# Editing a nanobody against an AlpA family regulator

The target was an AlpA family transcriptional regulator from Pseudomonadota, possibly a single domain of the protein.

Target sequence: MHQFDKLPDSAFVRQAQLLGSVLPFSGTTLWRMVKEAKFPSPVKLGAGVTAWRVGTVRAWLREREASAQKVVVGVDS

Starting nanobody: QVQLQESGGGLVQPGGSLRLSCAASGFTSGTLSMSWVRQAPGEGREWVSRIFILLGETYYADSVKGRFTIARDNVKNTLYLLMDSLKSDDTAVYYCARRVISPTSPDFTDYWGQGTQVTVSS

Structure prediction before any mutation:
């Protein structure tokens, strides 16, 4: 299994690679979140190829970890 | 149904070593990070170590740097904490936690195990 965490930030991943092992989204959810600016927009690499830069996806993931609204459940929950 | 179950705790002398395990079941995809958190009696929770599995990055609290190592086994779906050079200050209940991204939104949920006791005493 290819591991996203081993790719360099400069690499690119297409939708199938993102949804296969990185994100739990359906294709419909992925594109809805892109449209709503809740997930980064892809770039075009030429010849009709659309992809996301790995570094951009990682930055988004880091924001999820750093979110001040995250609920860290205490011992009781 | 998701579950996290810690094991490997116990009584150990100062300077000793332990390996904690956290077995996960029922999780699908979307795990953002896995963590070890400890709580000594009468104290708040301290985040000991975290691995950002999709980022390939790790965090260690200053109090454990150089002594503890977080690791994971993807085949067994298990998170480890390798603890060396244990001190009495390390005595606590150790919990594992997993942060999971929602399949329908950018929100997340933290899941916790029930903890395993580590006691460092001569």
């Amino acid at each position: 299994m290819h591991q996203f965490d081993k790719l360099p930030d400069s690499a690119f991943v297409r939708q199938a690679q993102l949804l296969g092992s990185v994100l739990p989204f359906s294709g419909t959810t992925l594109w809805r979140m892109v449209k709503e600016a809740k997930f980064p927009s892809p770039v075009k690499l030429g010849a009709g190829v659309t992809a996301w830069r790995v570094g951009t996806v990682r930055a988004w993931l880091r924001e999820r970890e750093a979110s001040a609204q995250k609920v860290v459940v205490g011992v009781d929950s | 149904q998701v579950q996290l179950q810690e094991s490997g705790g116990g009584l150990v002398q100062p300077g000793g070593s332990l390996r904690l395990s956290c077995a996960a079941s029922g999780f699908t995809s979307g795990t953002l990070s896995m963590s070890w958190v400890r709580q000594a009696p009468g104290e708040g929770r301290e985040w000991v170590s975290r691995i950002f599995i999709l980022l390939g990055e790790t965090y260690y609290a200053d109090s454990v740097k150089g002594r503890f190592t977080i690791a994971r086994d993807n085949v067994k779906n298990t998170l480890y904490l390798l603890m060396d050079s244990l001190k009495s200050d390390d005595t606590a209940v150790y919990y594992c936690a997993r942060r999971v991204i929602s399949p329908t939104s950018p929100d997340f949920t933290d899941y916790w195990g029930q903890g395993t006791q580590v006691t460092v005493s001569s």

The site on the target combined a largely nonpolar loop (V22 to F25), a nearby helix carrying R32 and M33, and a charge-rich helical stretch (R58 to A66) leading into the tail. The starting nanobody met it with all three CDR loops and some framework residues. Numbering runs sequentially along each chain and follows no antibody scheme.

All structures and binding effects described here were predicted by computer, and none was measured in a lab. Each variant was built on the best design so far, the incumbent, and compared with it.

## I to E at position 53, E to D at position 57

These CDR2 edits were predicted to be neutral, so the starting design stayed. Binder I53 had only grazed target D5, whereas E53 rested against target H2 and hydrogen bonded to it. The shorter D57 kept the salt bridge to target R62. An extra hydrogen bond need not help, perhaps because polar groups must give up water to form it.

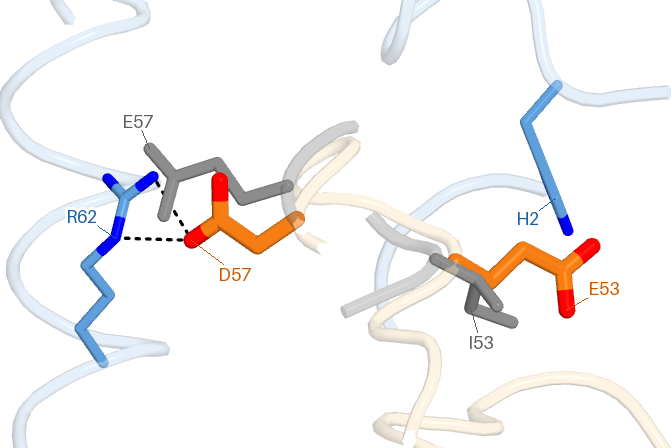
I to E at position 53 and E to D at position 57 near target H2 and R62, with old side chains gray, new ones orange and target residues blue. Only one of the repeated predictions is pictured each time, with dashes for its possible hydrogen bonds; the text follows the consensus of the predictions, so the two can differ.

## L to R at position 32, F to R at position 52, L to N at position 54

The variant ranked lower and was set aside. In the incumbent, CDR1 residue L32 lay against target L61 and E65, while in CDR2, F52 covered target E65 and L54 met target V22 and L61. The variant could not be placed reliably, so its contacts are unknown. Replacing greasy side chains with charged or polar ones plausibly spoiled the packing around target L61.

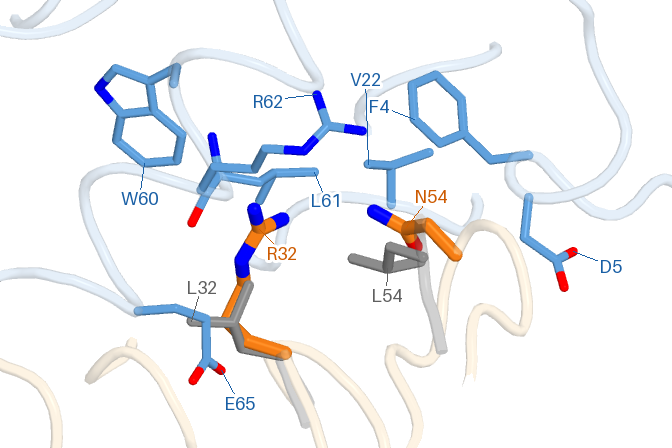
L to N at position 54 and L to R at position 32, overlaid on the incumbent's pose near target V22, L61 and E65.

## F to V at position 108

With V in place of F in CDR3, predicted affinity rose sharply, and this variant became the incumbent. F108 had leaned on target K70, but V108 sat against target R64 and A68. Elsewhere in the loop, binder I101 gained contact with target W60. The smaller side chain may have let CDR3 settle more closely against the helix.

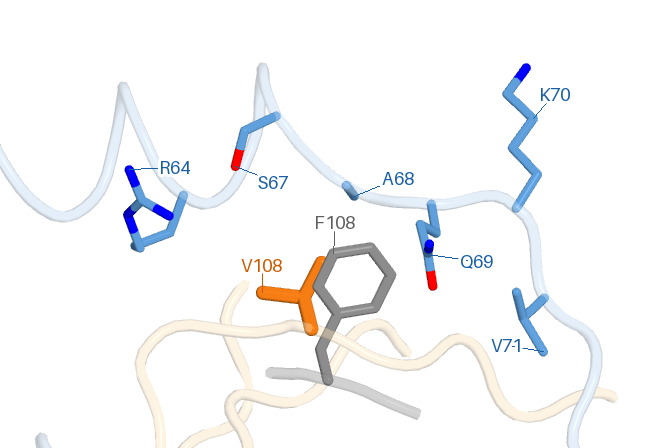
F to V at position 108, with target R64, A68 and K70.

## L to F at position 54, I to D at position 101

This pair brought a large predicted loss and was dropped. No dependable pose emerged. Binder L54 had touched target V22 and L61, and binder I101 had nestled against target P24, F25 and W60. A carboxylate would probably be costly among those rings, and F54 may have been too bulky, but the two effects were not separated.

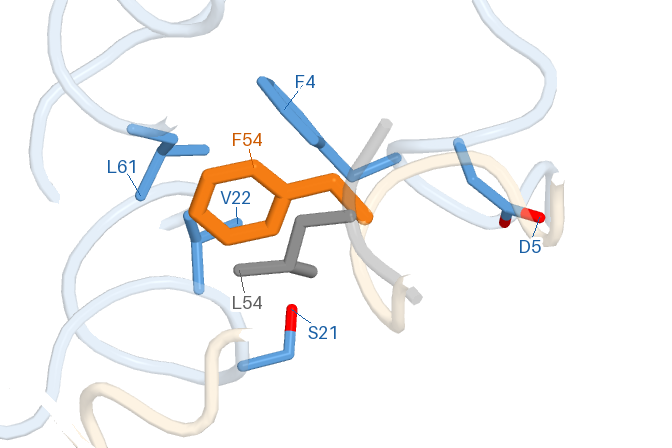
L to F at position 54, overlaid on the incumbent's pose near target F4, V22 and L61.

## R to Y at position 50, F to H at position 52

The result was a poorer predicted binder, and the incumbent stayed. Both new CDR2 residues lay against target E65, but Y50 could not replace the salt bridge that R50 had made to it. Binder L55 also lost contact with target L61. The missing charge pair is a likely cause, although the more polar ring at position 52 may have contributed.

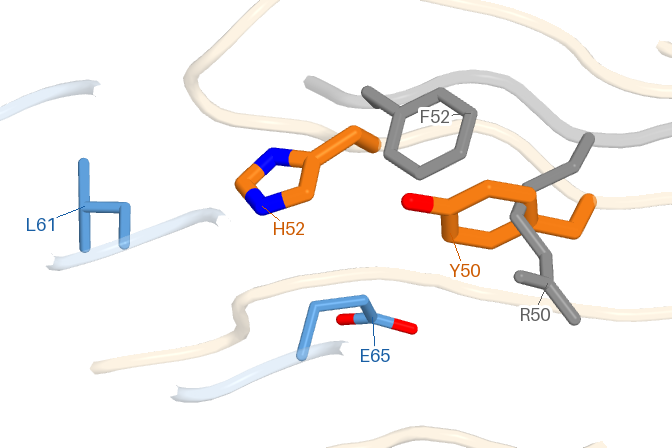
R to Y at position 50 and F to H at position 52, with target L61 and E65.

## L to I at position 32, I to V at position 53, R to H at position 99

Predicted affinity fell, so none of these edits was kept. CDR3 residue R99 had held target E65 through a salt bridge and a hydrogen bond to its backbone, and had touched target A68. The shorter, mostly uncharged H99 hardly reached E65. Binder I32 kept target R64 and E65 but lost L61, and V53 had no stable partner. New packing by binder S33 and R50 apparently did not compensate.

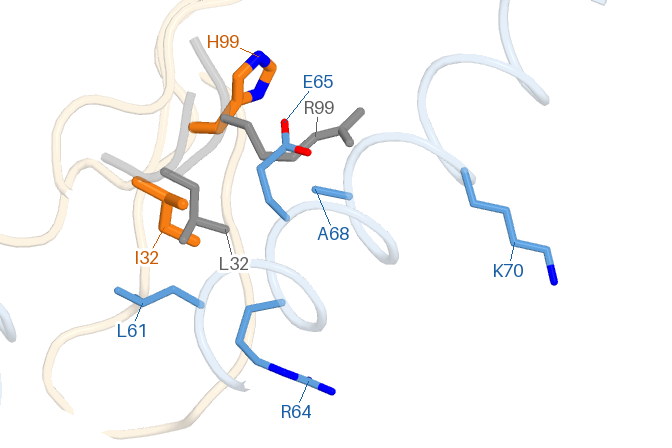
L to I at position 32 and R to H at position 99, with target L61, R64, E65 and A68.

## P to K at position 103

Putting K at this CDR3 position left predicted affinity about level, and the edit was not carried forward. Both side chains merely brushed target P24, F25 and T29, although binder R99 picked up target Q69. Such a loosely engaged position probably had room for a long, charged residue.

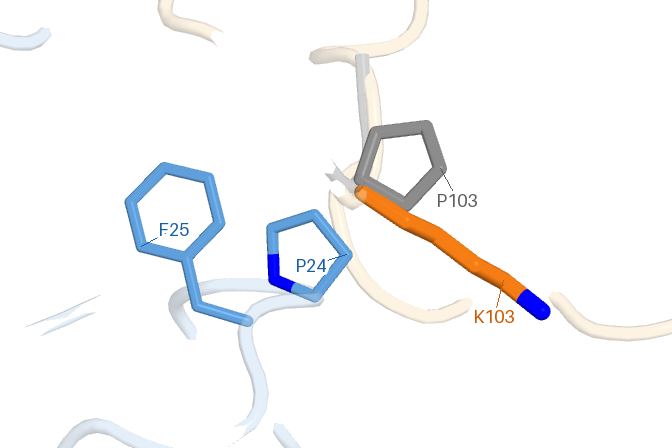
P to K at position 103, with target P24 and F25.

## S to D at position 102, S to G at position 105

The variant ranked alongside the incumbent, which was retained. Before and after, CDR3 position 102 skimmed target P24 and F25, and position 105 skimmed target F25 and M33. Neither serine seems to have contributed much to the interface.

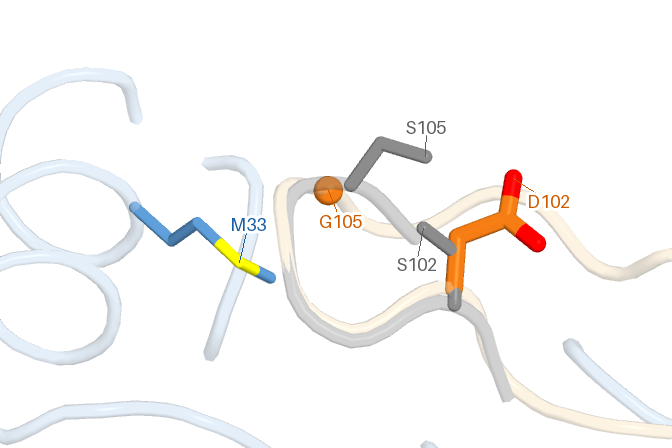
S to G at position 105 and S to D at position 102, with target M33.

## I to Y at position 53, R to M at position 99, P to Q at position 106

Together these edits were predicted to be strongly deleterious and were discarded. With no trustworthy pose, only the old contacts offer clues. Binder P106 had fitted against target M33, K38 and R64, with a backbone hydrogen bond to R64, and Q may have loosened the loop there. M99 lacked the charge that had paired with target E65, while Y53 added bulk where there had been little contact.

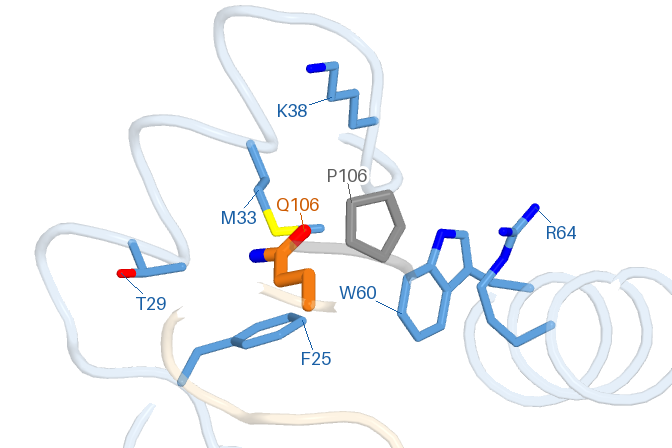
P to Q at position 106, overlaid on the incumbent's pose near target M33, K38 and R64.

## L to I at position 54, I to M at position 101

These edits gave a predicted gain and a new incumbent. I54 kept target V22 and L61 and added F4, while M101 kept target P24, F25 and W60 and added R64. Binder R99 traded its salt bridge with target E65 for packing there and hydrogen bonds to the backbone of target R64 and S67. Binder L32 lost target L61. Fuller nonpolar contact may explain the gain, though neither edit can be credited alone.

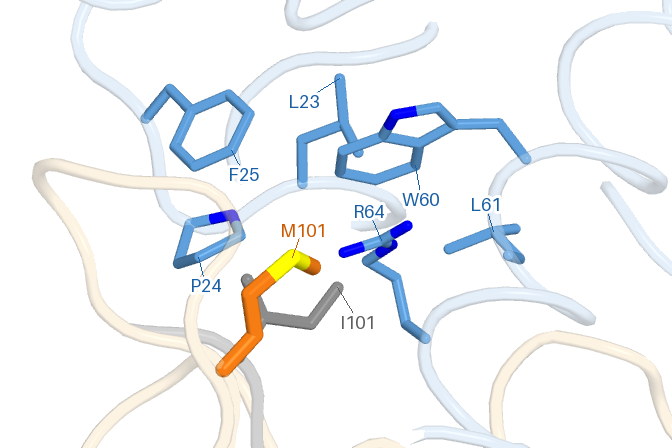
I to M at position 101, with target P24, F25, W60 and R64.

## S to F at position 29, L to F at position 55

Predicted affinity fell steeply, and the incumbent stood. In CDR1, F29 made firmer contact with target P24, and in CDR2, F55 met target R58, L61 and R62 just as L55 had. Elsewhere, binder M101 exchanged target F25 for L61, and binder R99 regained its salt bridge but lost its bonds to the backbone of target R64 and S67. One or both rings may have nudged the nanobody out of position.

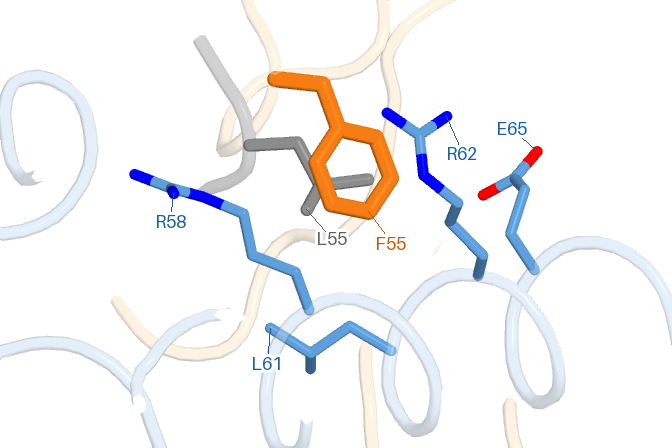
L to F at position 55, with target R58, L61 and R62.

## V to E at position 108

The E108 variant ranked lower, so V was kept. In the incumbent, V108 lay against target R64 and Q69. E108 still touched R64, formed a salt bridge with it and hydrogen bonded to target S67. These attractive contacts do not explain the loss, though stripping water from the carboxylate may have cost more than they returned.

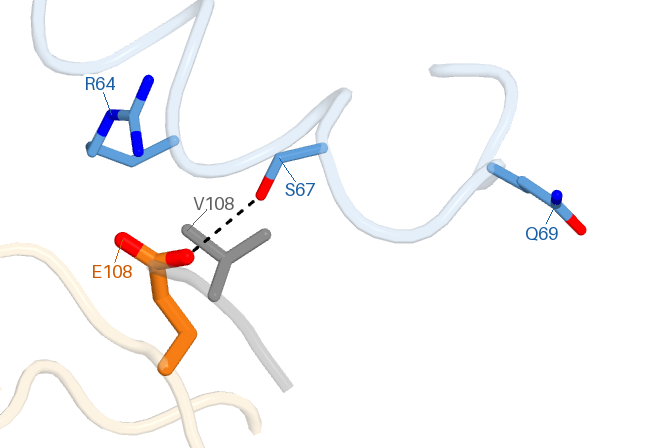
V to E at position 108, with target R64, S67 and Q69.

## S to Y at position 29, Y to V at position 111

This combination was predicted to be deleterious and was not adopted. Y29 pressed on target P24, while V111, at the end of CDR3, gave up the contacts Y111 had made with target V72 and V73. Binder R99 and M101 shifted much as they had in the F29 variant. That recurrence suggests a ring at position 29 disturbed the fit, although it was never tested alone.

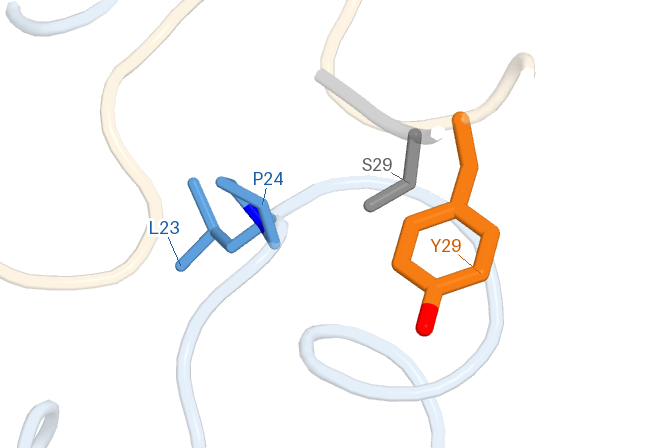
S to Y at position 29, with target L23 and P24.

## M to L at position 101, T to I at position 104, D to S at position 107

These CDR3 edits made a better predicted binder, which took over as incumbent. L101 held target P24, F25 and W60 but released R64, and binder P106 lost a contact with target W60. I104 preserved the backbone hydrogen bond to target R32, and position 107 had no lasting contact in either form. The contacts leave the gain unexplained. Leucine might have filled the same patch with less flexibility to lose than methionine.

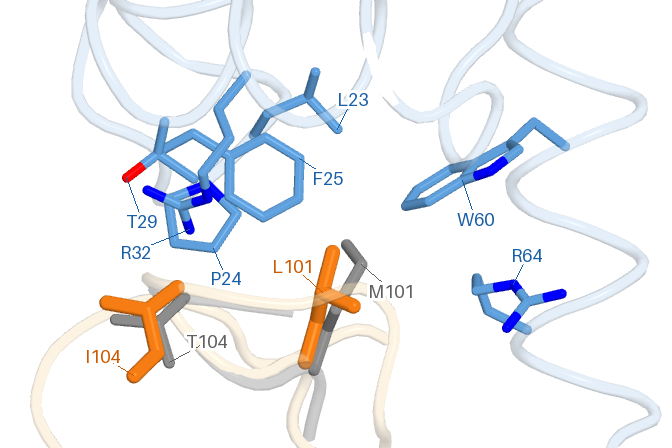
M to L at position 101 and T to I at position 104, with target P24, F25, R32 and W60.

## F to S at position 52, I to D at position 104, P to G at position 106

A large predicted loss followed, leaving the incumbent in place. S52 hydrogen bonded to target E65 where F52 had covered it, and binder S33 lost its own bond to that residue. D104 and G106 kept their backbone hydrogen bonds, but the proline's packing against target M33 and K38 disappeared. Less buried surface and a floppier CDR3 are plausible causes, as is the new charge.

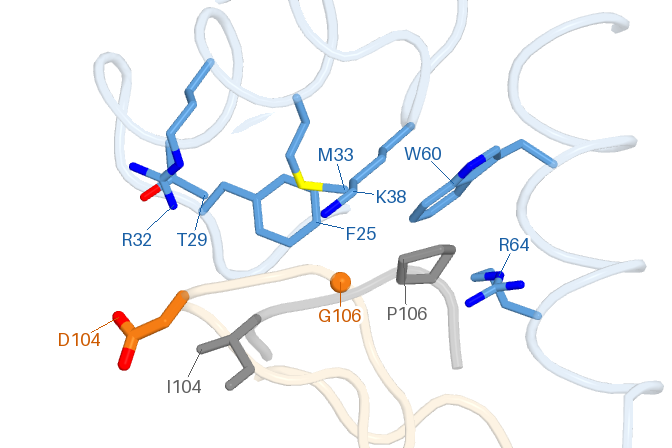
P to G at position 106 and I to D at position 104, with target R32, M33, K38 and R64.

## S to I at position 29, R to D at position 50, P to I at position 103

The variant ranked far lower and was dropped. Its placement on the target was uncertain. Binder S29 and P103 had made only glancing contacts around target P24, whereas R50 had formed a salt bridge with target E65. Turning that attraction into repulsion is the likeliest explanation, though the isoleucines could also have interfered.

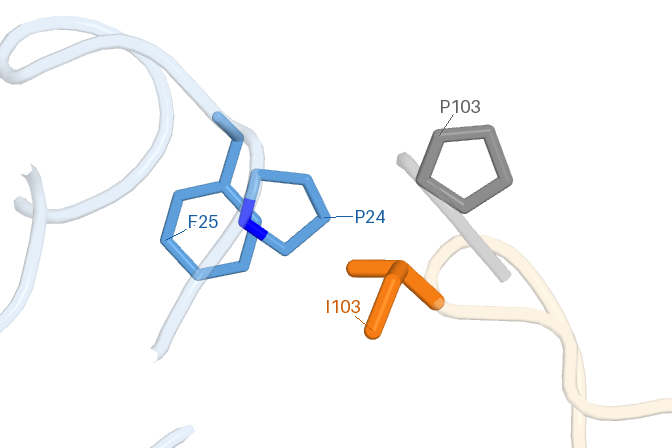
P to I at position 103, overlaid on the incumbent's pose near target P24 and F25.

## F to M at position 52, I to D at position 104, V to F at position 108

This was a much poorer predicted binder, and its edits were left behind. M52 still lay against target E65, and D104 kept the backbone bond to target R32. V108 had by now only grazed target R64 and S67, whereas F108 leaned on target A68. Binder L32 and R50 gained packing, but binder L101 lost target F25 and W60. This fits the idea that a ring at position 108 held CDR3 away from that patch.

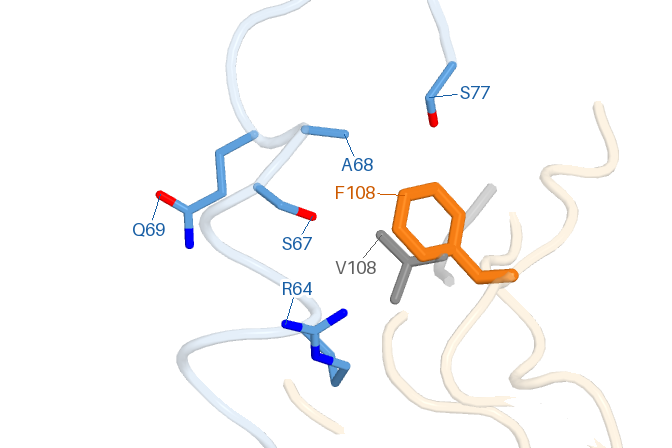
V to F at position 108, with target R64, S67 and A68.

## G to S at position 30, F to M at position 52, I to D at position 104

Predicted affinity fell by a wide margin, and the incumbent remained. In CDR1, S30 sat more firmly on target P24, while M52 and D104 kept their predecessors' contacts. Binder L32 gained target L61 and E65, but binder L101 lost target F25, and binder R99 lost its bond to the backbone of target R64. Every variant containing D104 ranked far lower, which makes it a suspect, but each also replaced F52.

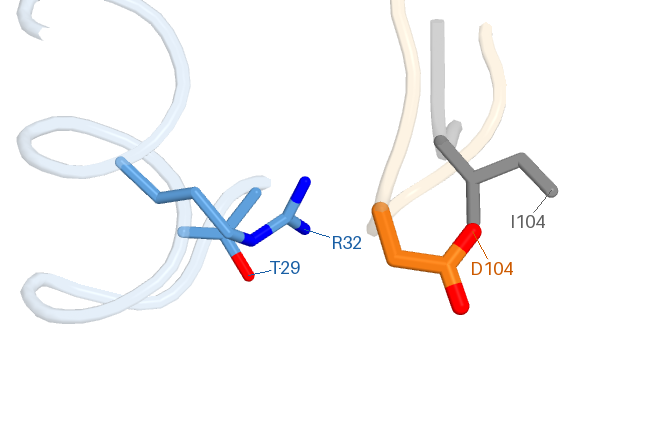
I to D at position 104, with target T29 and R32.

## The resulting design

The best design overall came from the variant that introduced L101, I104 and S107, and it also carried V108 and I54 from earlier incumbents. It ranked far higher than the start, and its interface was predicted with confidence.

Final nanobody: QVQLQESGGGLVQPGGSLRLSCAASGFTSGTLSMSWVRQAPGEGREWVSRIFIILGETYYADSVKGRFTIARDNVKNTLYLLMDSLKSDDTAVYYCARRVLSPISPSVTDYWGQGTQVTVSS

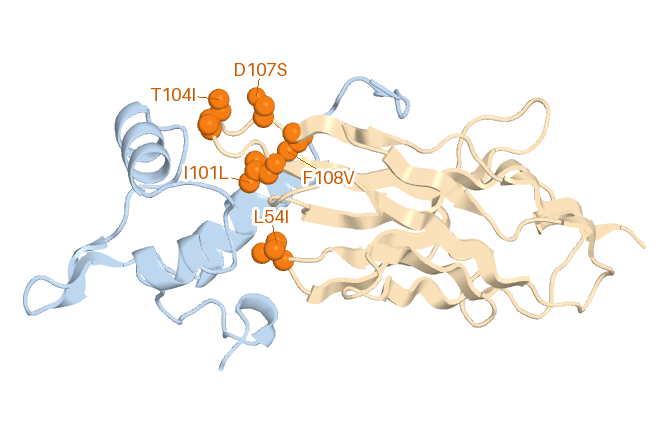
The whole final complex, with the target pale blue, the binder pale orange and side chains that differ from the start as orange spheres.

## What this target wants from a binder

The predictions favored medium-sized aliphatic side chains on the nonpolar patches: binder L101 against target P24, F25 and W60, binder I54 against target F4, V22 and L61, and binder L55 along target R58, L61 and R62. At binder position 108, small, uncharged V was preferred to both F and E.

Around target E65, they favored a salt bridge from binder R50, a hydrogen bond from S33 and aromatic cover from F52, with R99 bonding to the nearby target backbone and L32 resting on target R64. In CDR3, the preferred arrangement had P106 against target M33 and K38, and backbone hydrogen bonds from I104 and P106 to target R32 and R64, respectively. Binder positions 102, 103 and 105 tolerated D, K and G, respectively, and either acid appeared to serve at position 57.

The features to avoid, inferred mostly from combined edits, were polar or charged residues on the nonpolar patches, loss of binder R50, F52, R99 or P106, an acid at position 104, and aromatic bulk at positions 29, 54, 55 or 108. Added contacts alone did not reliably raise predicted affinity, so any edit is worth checking for what it displaces elsewhere.